The target is pseudoazurin from Alphaproteobacteria.

Target sequence: MLKRTFITLAAAGLALAMAGEAAAAEHRVQMLNRGDGGTMVFSPAVVRARPGDTIRYVPTDPGHNAETIAGMLPAGVQVTRGAMGREYVLRVTQPGVYGVKCAPHYSMGMVGLVIVGDGSANRAAAQTVAGRAPNLARRRFTEYFAR

Starting binder sequence: DARELARQLERGPYGREFRRFLRDARRMARIPGDEFDLEKLLEYFDSPEQFLEYMESFEEAYLEYRRRNPEEF

Computed backbone of the complex, before any changes:
């Protein structure tokens, strides 16, 4: 009985550990000249992800980049920048809010959010930076944070 | 490299389009919360041809923004 109980507990523990380490997901985001939200949009504009996931920004329409926004990142996460017309891959290892823009179209409101976990770690700080964004980007961020 | 690209745009066959872009981009920068920095912008482009494509997409988006927000202009 004791050996069977330990084997059962060990098997259950291993199964829980394996379940807790489910494979990281990839989320695809289109970079578009025109989408459901108007001109110069990421689609989807808001991505909900888990720590360890990747977000792939696809140049569906050329003439865009994707990059993270200084001050709209979890602590210790560095800004990274994708080249114009290229795929940009963002791996999100830290929970929190990741702000993303197309730099040349930032004034045109080409922005998005990646919410990793519940997003609470840096949400207030990210909202402060979003409040300083160019007018259309600021309005879009306000709507995206409300989702 | 941004300075050389700016000279190529100013002196090249697309000079009129570039001047129109600068006017329109500066007008956008007068909207609160926006800042236009040409040199920083040009760092994203490798050639006049790539920037021309951007200017065309910018104009389309700018005209739509103006239509939707006439009170800001």
């Amino acid at each position: 009985m004791l050996k069977r109980t330990f084997i059962t507990l060990a098997a259950a523990g291993l199964a829980l550990a394996m379940a807790g380490e489910a494979a990281a997901a990839e989320h695809r985001v289109q970079m578009l000249n025109r989408g459901d939200g108007g001109t110069m949009v990421f689609s989807p504009a808001v991505v909900r992800a888990r720590p360890g996931d990747t977000i792939r920004y696809v140049p569906t329409d050329p003439g865009h980049n994707a990059e993270t926004i200084a001050g709209m990142l979890p602590a210790g996460v560095q800004v990274t920048r994708g080249a114009m017309g290229r795929e940009y891959v963002l791996r999100v290892t830290q929970p929190g809010v990741y702000g993303v823009k197309c730099a040349p179209h930032y004034s045109m409101g080409m922005v998005g959010l990646v919410i990793v976990g519940d997003g609470s770690a840096n949400r207030a700080a990210a909202q402060t930076v979003a409040g300083r964004a160019p007018n259309l980007a600021r309005r879009r961020f306000t709507e995206y944070f409300a989702r | 490299d941004a300075r050389e690209l700016a000279r190529q745009l100013e002196r090249g066959p697309y000079g009129r389009e570039f001047r129109r872009f600068l006017r329109d981009a500066r007008r956008m920068a007068r909207i609160p919360g926006d800042e236009f920095d040409l040199e920083k912008l040009l760092e994203y482009f490798d050639s006049p041809e790539q920037f021309l494509e951007y200017m065309e997409s910018f104009e389309e988006a700018y005209l739509e923004y103006r239509r939707r927000n006439p009170e800001e202009f």

All structures and outcomes described here are computed, and none rests on a binding measurement.

## Variant 1

Under A6V, D24Y and S57N, the binder's predicted affinity moves sharply downward. Binder Ala6 (helix 1) and Asp24 (helix 2) have no stable target contact, whereas Ser57 (helix 4) hydrogen-bonds to target His105. The variant cannot be placed reliably on the target, so the loss cannot be traced to one mutation. The starting design remains the running best.

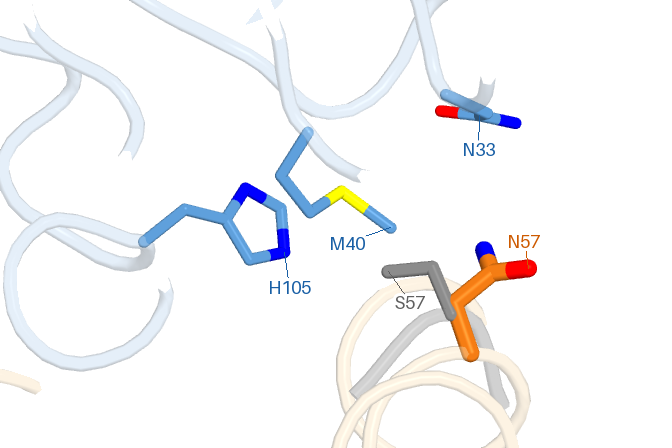
S57N overlaid on the earlier pose near target Asn33, Met40 and His105, with the old side chain gray, the new one orange and target residues blue. The close-ups each come from a single predicted structure, whose polar contacts are dashed; the text goes by what most predictions agree on, which may be fewer bonds.

## Variant 2

Status of F45H, Q50T and R68P: predicted affinity is greatly diminished versus the running best. Binder Phe45, in a loop, rests against target Met84 and Pro104. In helix 4, Gln50 grazes that methionine and Arg68 makes no lasting contact. No dependable complex emerges. Histidine may be too polar for this hydrophobic patch, and proline may disrupt the helix.

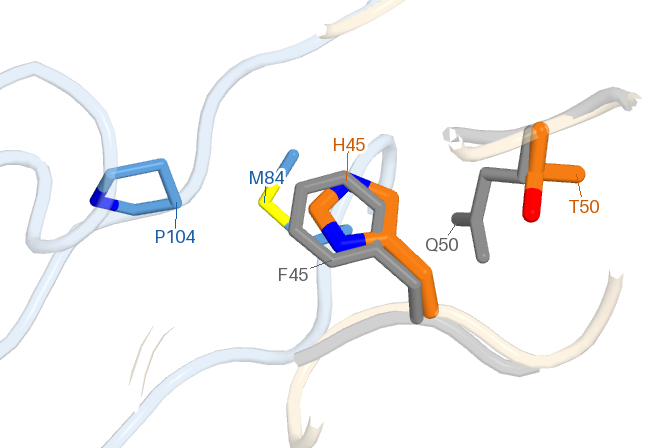
F45H and Q50T overlaid on the earlier pose beside target Met84 and Pro104.

## Variant 3

For the F45M and F58R variant, predicted affinity relative to the running best falls steeply. Both binder phenylalanines cover nonpolar groups: Phe45 meets target Met84 and Pro104, and Phe58 (helix 4) meets target Met108. The new binding mode is uncertain, but losing both rings and bringing a charge near a methionine could each be costly.

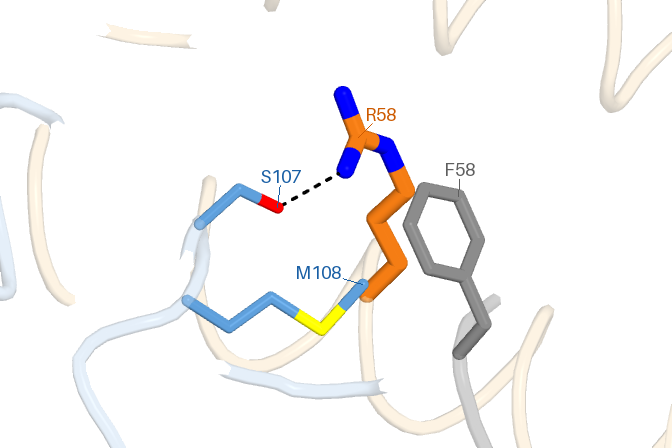
F58R with target Ser107 and Met108.

## Variant 4

Where Y44W, F58W and R68E are made, predicted affinity slips a long way. Binder Tyr44 (helix 3) lies against target Asn65, Glu67, Met84, Ala103 and Pro104, and hydrogen-bonds to the glutamate. Tryptophan lacks its hydroxyl, and a second tryptophan at binder position 58 may crowd target Met108. Without a trustworthy model of the complex, both explanations are tentative.

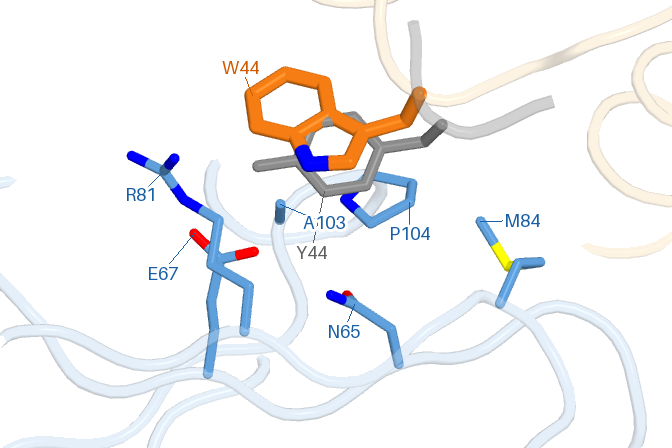
Y44W among target Asn65, Glu67, Arg81, Met84, Ala103 and Pro104.

## Variant 5

Under M28Y, E60Y and Y65S, predicted affinity moves downward. Binder Tyr28 (helix 2) keeps the methionine's contact with target Met108 and adds a hydrogen bond to the target Ser107 backbone. In helix 4, Tyr60 trades a salt bridge to target Arg34 for a hydrogen bond and packing, while Ser65 gives up the tyrosine's contacts with target Asn135 and Leu136. Binder Tyr62 also leaves target Met108. The losses apparently outweigh the gains.

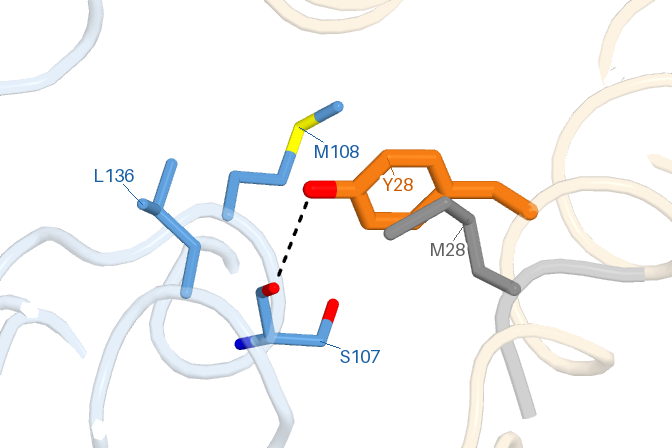
M28Y with target Ser107, Met108 and Leu136.

## Variant 6

Status of D34W, F45W and Q50E: predicted affinity is much diminished versus the running best. Binder loop residue 34 exchanges target Pro134 for Met108 and Asn135, while keeping Ser107. Binder Trp45 additionally reaches target Gly63, and Glu50 has no stable partner. Meanwhile, binder Met28, Ile31 and Tyr44 lose target Met108, Asn135 and Asn65, respectively, suggesting that the bulky indoles displace their neighbors.

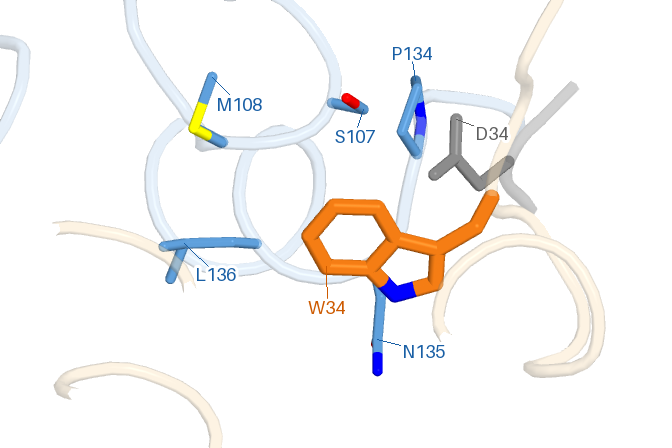
D34W with target Ser107, Met108, Pro134, Asn135 and Leu136.

## Variant 7

For the D34E, Y54I and Y65Q variant, predicted affinity falls far below the running best. Binder Tyr54 (helix 4) lies against target Pro104 and His105 and hydrogen-bonds to the proline's backbone. Isoleucine cannot form that bond and reaches only target Gly63. Binder Glu34 disengages, while Gln65 keeps target Leu136 and bonds to the target Met108 backbone. The whole binder shifts and its Tyr44 leaves target Pro104, so Tyr54 may act as an anchor.

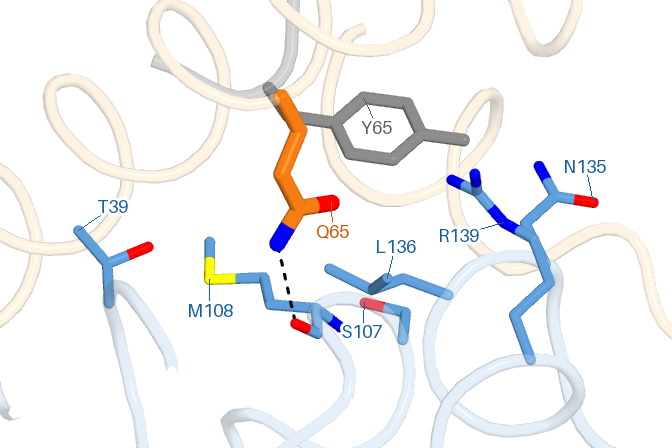
Y65Q with target Thr39, Ser107, Met108, Asn135, Leu136 and Arg139.

## Variant 8

Where D34Q and Y62E are made, predicted affinity slips. Binder Gln34 keeps target Pro134 but loses Ser107. Binder Glu62 (helix 4) drops the tyrosine's contact with target Met108, and binder Met28 loses that partner too. A carboxylate may be a poor neighbor for this nonpolar side chain, though neither mutation is tested alone.

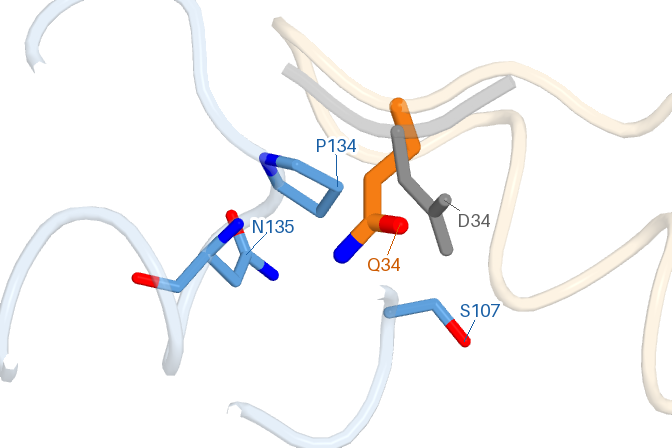
D34Q with target Ser107, Pro134 and Asn135.

## Variant 9

Under Y54R and A61T, predicted affinity moves far downward. Arginine removes the binder ring that meets target Pro104 and His105. Binder Ala61 (helix 4) sits against target Met40 and Met108, where a branched threonine may not fit. The variant has no well-defined position on the target, so its new contacts are unknown.

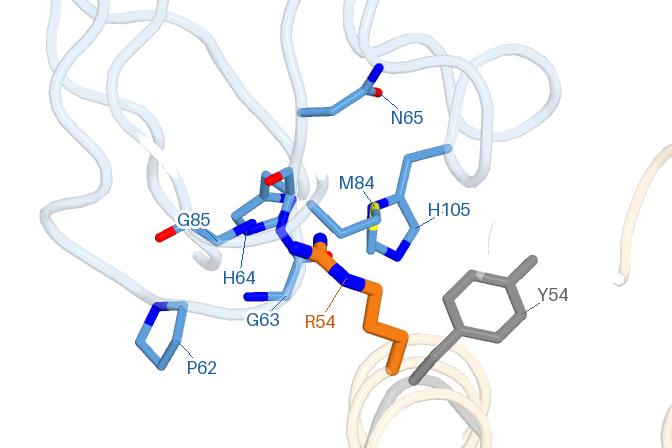
Y54R overlaid on the earlier pose near target Pro62, Gly63, His64, Asn65, Met84 and His105.

## Variant 10

Status of L41Q, Q50D and E64L: predicted affinity is severely diminished versus the running best. Binder Leu41 (helix 3) contacts target Pro104, while Glu64 (helix 4) touches target Thr39 and forms a salt bridge with target Arg34. The mutations put a polar group at the hydrophobic contact and a hydrophobic group at the charged one. Either could matter, as could binder Asp50, but the modelled complex is too uncertain to say.

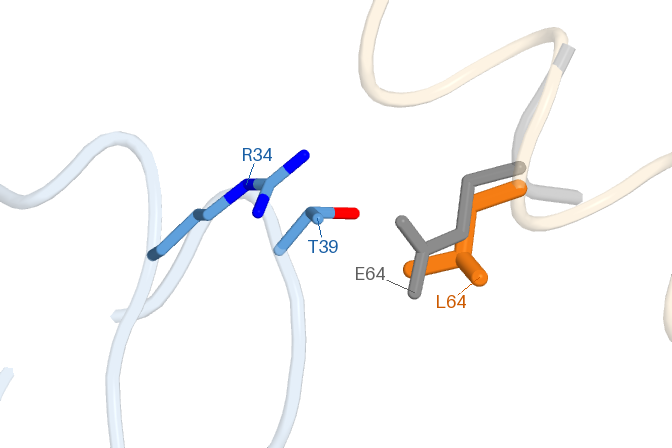
E64L with target Arg34 and Thr39.

## Variant 11

For the A6L, D34A and A61G variant, predicted affinity relative to the running best rises. Binder Leu6 makes no stable contact, Ala34 keeps only target Pro134, and Gly61 just brushes target Thr39, Met40 and Met108. Elsewhere, binder Gln50 gains packing and a hydrogen bond to the backbone of target Met84, and binder Met28 reaches target Ser107. Binder Ile31 loses target Asn135, and Tyr44 and Phe45 lose target Pro104. The smaller residues may let the binder settle more favorably. All three mutations enter the running best.

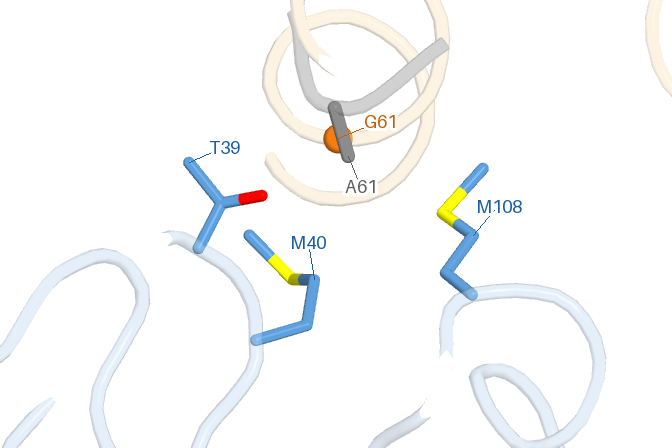
A61G with target Thr39, Met40 and Met108.

## Variant 12

Where F58Y and Y62A are made, predicted affinity climbs. Binder Tyr58 meets target Met108 as the phenylalanine does, and position 62 only skims that residue before and after. The gains lie in helix 2, where binder Ile31 and Pro32 engage target Asn135, the proline through a hydrogen bond between backbones. Binder Tyr65 loses its bond to that asparagine, and Met28 and Gln50 lose some packing. Removing bulk at position 62 may allow this rearrangement. Both mutations are carried forward.

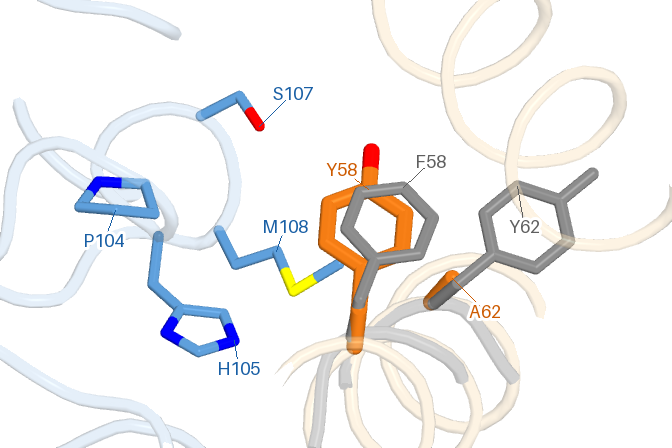
F58Y and Y62A with target Pro104, His105, Ser107 and Met108.

## Variant 13

Under Y58F and E72T, predicted affinity moves steeply downward. Binder Phe58 retains the contact with target Met108. Binder Glu72, in the C-terminal loop, hydrogen-bonds to target Asn135 and forms a salt bridge with target Arg139, whereas the short, neutral threonine reaches neither. Binder Pro32 also loses its packing against target Asn135. The contacts point to E72T as the likelier cause.

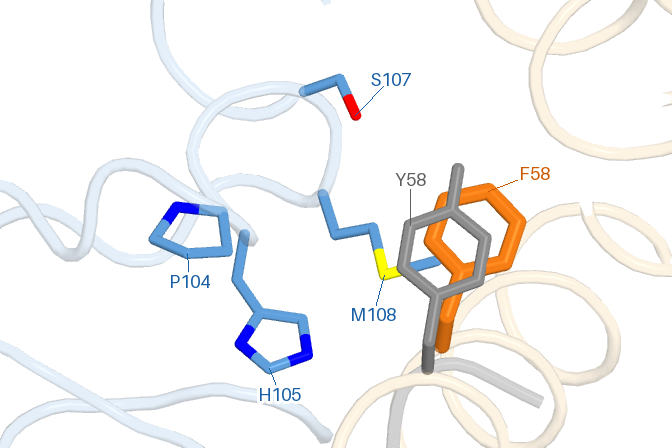
Y58F with target Pro104, His105, Ser107 and Met108.

## Variant 14

Status of G33L, Y44N and A62W: predicted affinity is greatly diminished versus the running best. Binder Gly33, in a loop, passes close to target Arg132, Ala133 and Pro134, and Ala62 lies near target Met108, so larger residues may crowd both sites. Asparagine probably cannot span the surface that binder Tyr44 covers, now including target Arg81. No reliable arrangement is found to distinguish these effects.

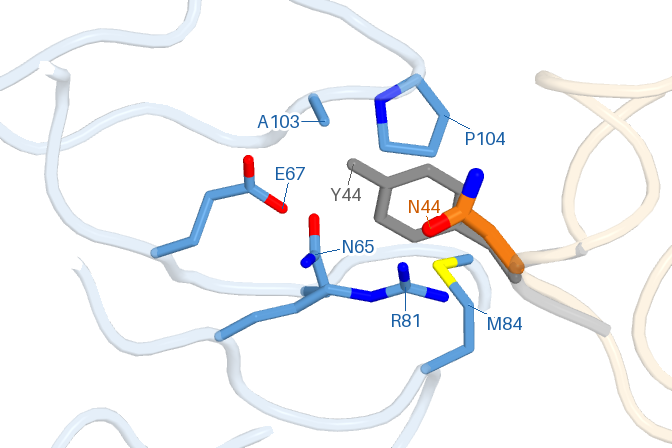
Y44N overlaid on the earlier pose among target Asn65, Glu67, Arg81, Met84, Ala103 and Pro104.

## Variant 15

For the A29H, I31V and P32Q variant, predicted affinity relative to the running best rises. In helix 2, binder His29 gains a contact with target Ser107, and Val31 replaces packing against target Asn135 with a hydrogen bond from its own backbone. Binder Gln32 keeps the proline's backbone bond and adds bonds to the backbones of target Asn135 and Leu136. Its amide plausibly suits these polar main-chain groups.

Binder Tyr58 and Tyr65 now hydrogen-bond to target Ser107 and Arg139, respectively, and binder Phe45 regains target Pro104. Binder Asn69 and Glu72 lose hydrogen bonds, and Tyr44 leaves target Arg81. The three mutations join the running best together.

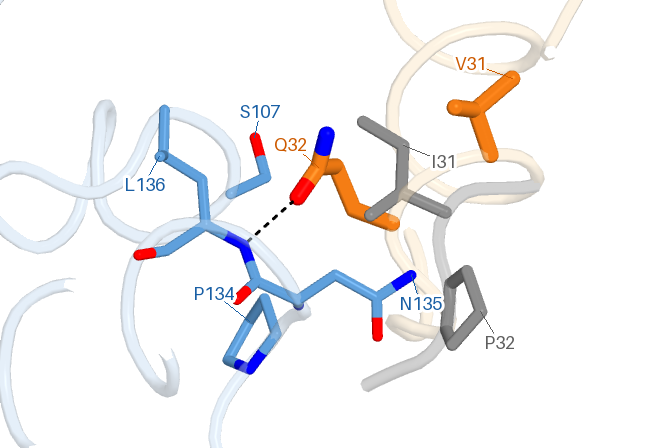
P32Q and I31V with target Ser107, Pro134, Asn135 and Leu136, the old binder overlaid on the new pose.

## Variant 16

Where G33L, A34L and Y44S are made, predicted affinity slips drastically. Binder Gly33 and Ala34 lie beside target Asn135 and Pro134, where two leucines may be too bulky. Serine keeps a hydroxyl at binder position 44 but lacks the ring and probably the reach to target Glu67. The binder's placement is unresolved, so these reasons are conjectural.

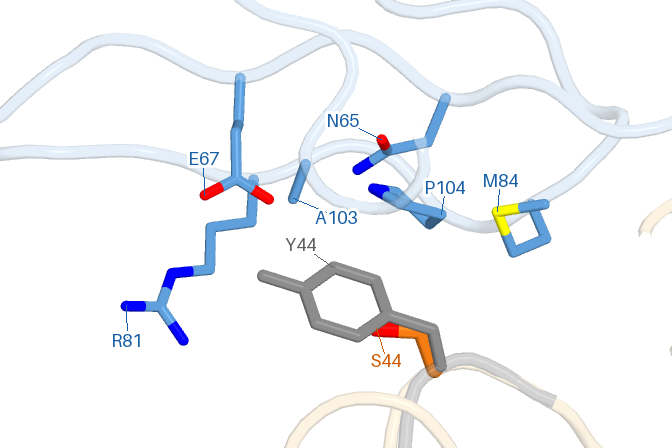
Y44S overlaid on the earlier pose among target Asn65, Glu67, Arg81, Met84, Ala103 and Pro104.

## Variant 17

Under H29A, S57N and Y58F, predicted affinity scarcely moves. Binder Ala29 and Phe58 both lose target Ser107, and Gln32 and Glu53 also shed contacts. Binder Asn57 keeps target Met40 and His105 and adds hydrogen bonds to the backbones of target Pro62 and Gly63, which may compensate. S57N and Y58F are thus tolerated here, making their companion mutations the stronger suspects in variants 1 and 13. The running best is unchanged.

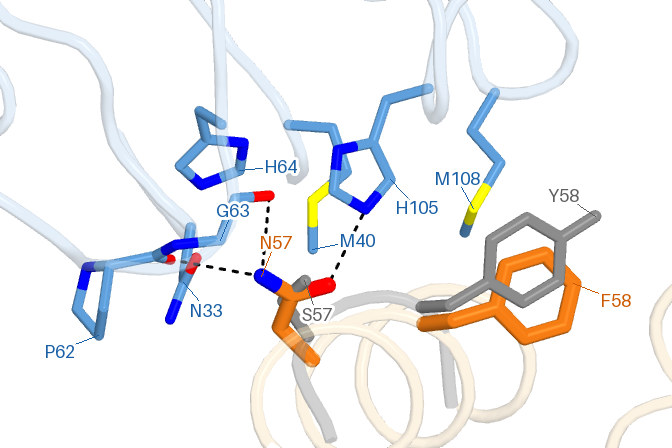
S57N and Y58F with target Asn33, Met40, Pro62, Gly63, His64, His105 and Met108.

## Variant 18

Status of F45S and E53R: predicted affinity is much diminished versus the running best. Binder Arg53 (helix 4) touches target Pro62 just as the glutamate does, but Ser45 loses both target Met84 and Pro104. Binder Gln50 and Tyr54 gain packing against that methionine, apparently without making up the deficit. Loss of the phenyl ring is the simplest explanation, although the charge reversal may contribute.

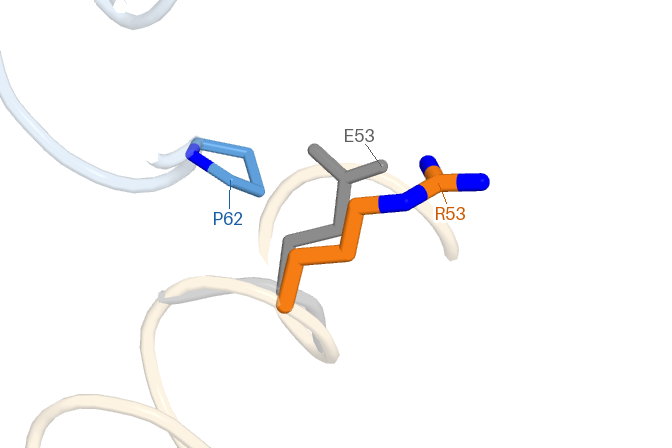
E53R with target Pro62.

## Variant 19

For the H29Q and E64D variant, predicted affinity relative to the running best falls. Binder Gln29 loses target Ser107, and binder Tyr58 no longer hydrogen-bonds to it. Binder Asp64 keeps target Thr39 and adds a hydrogen bond there. Variant 17 gives up the same serine contacts at no net predicted cost, so the contacts do not fully explain this decline.

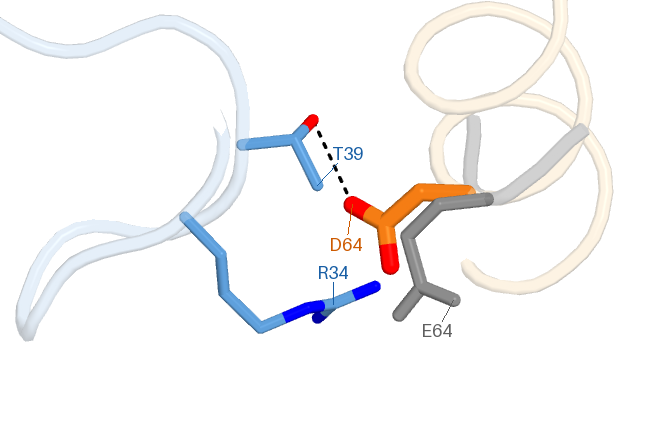
E64D with target Arg34 and Thr39.

## The final design and the target's preferences

The best design is variant 15, which carries A6L, A29H, I31V, P32Q, D34A, F58Y, A61G and Y62A. Its interface is modelled with confidence, and its predicted affinity is far above that of the starting design.

Final binder sequence: DARELLRQLERGPYGREFRRFLRDARRMHRVQGAEFDLEKLLEYFDSPEQFLEYMESYEEGALEYRRRNPEEF

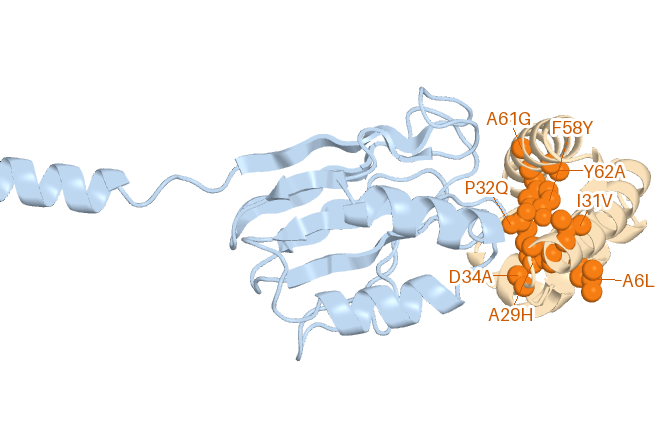
The final complex, with the target pale blue, the binder pale orange and side chains that differ from the start as orange spheres.

Because mutations always come in groups, preferences at single positions are inferred. The predictions favor a hydrophobic and aromatic cluster of binder Leu41, Tyr44, Phe45 and Tyr54 around target Met84, Pro104 and His105. The two tyrosines also hydrogen-bond to target Glu67 and the Pro104 backbone. Every variant that alters this cluster fares far worse, even with another aromatic residue.

Along binder helix 4, the predictions favor serine or asparagine at 57 for target His105, tyrosine or phenylalanine at 58 for target Met108, and glutamates at 60 and 64 for target Arg34 and Thr39. Near target Asn135, Leu136 and Arg139, they favor backbone hydrogen bonding by binder Val31 and Gln32, together with Tyr65. Binder Glu72 also seems worth keeping, although it is not among the final contacts.

Small residues are favored at binder positions 33, 34, 61 and 62, where the target appears to leave little room. The predictions argue against adding bulk at these positions, placing charges against target Met108, or trading the interface rings for short polar side chains.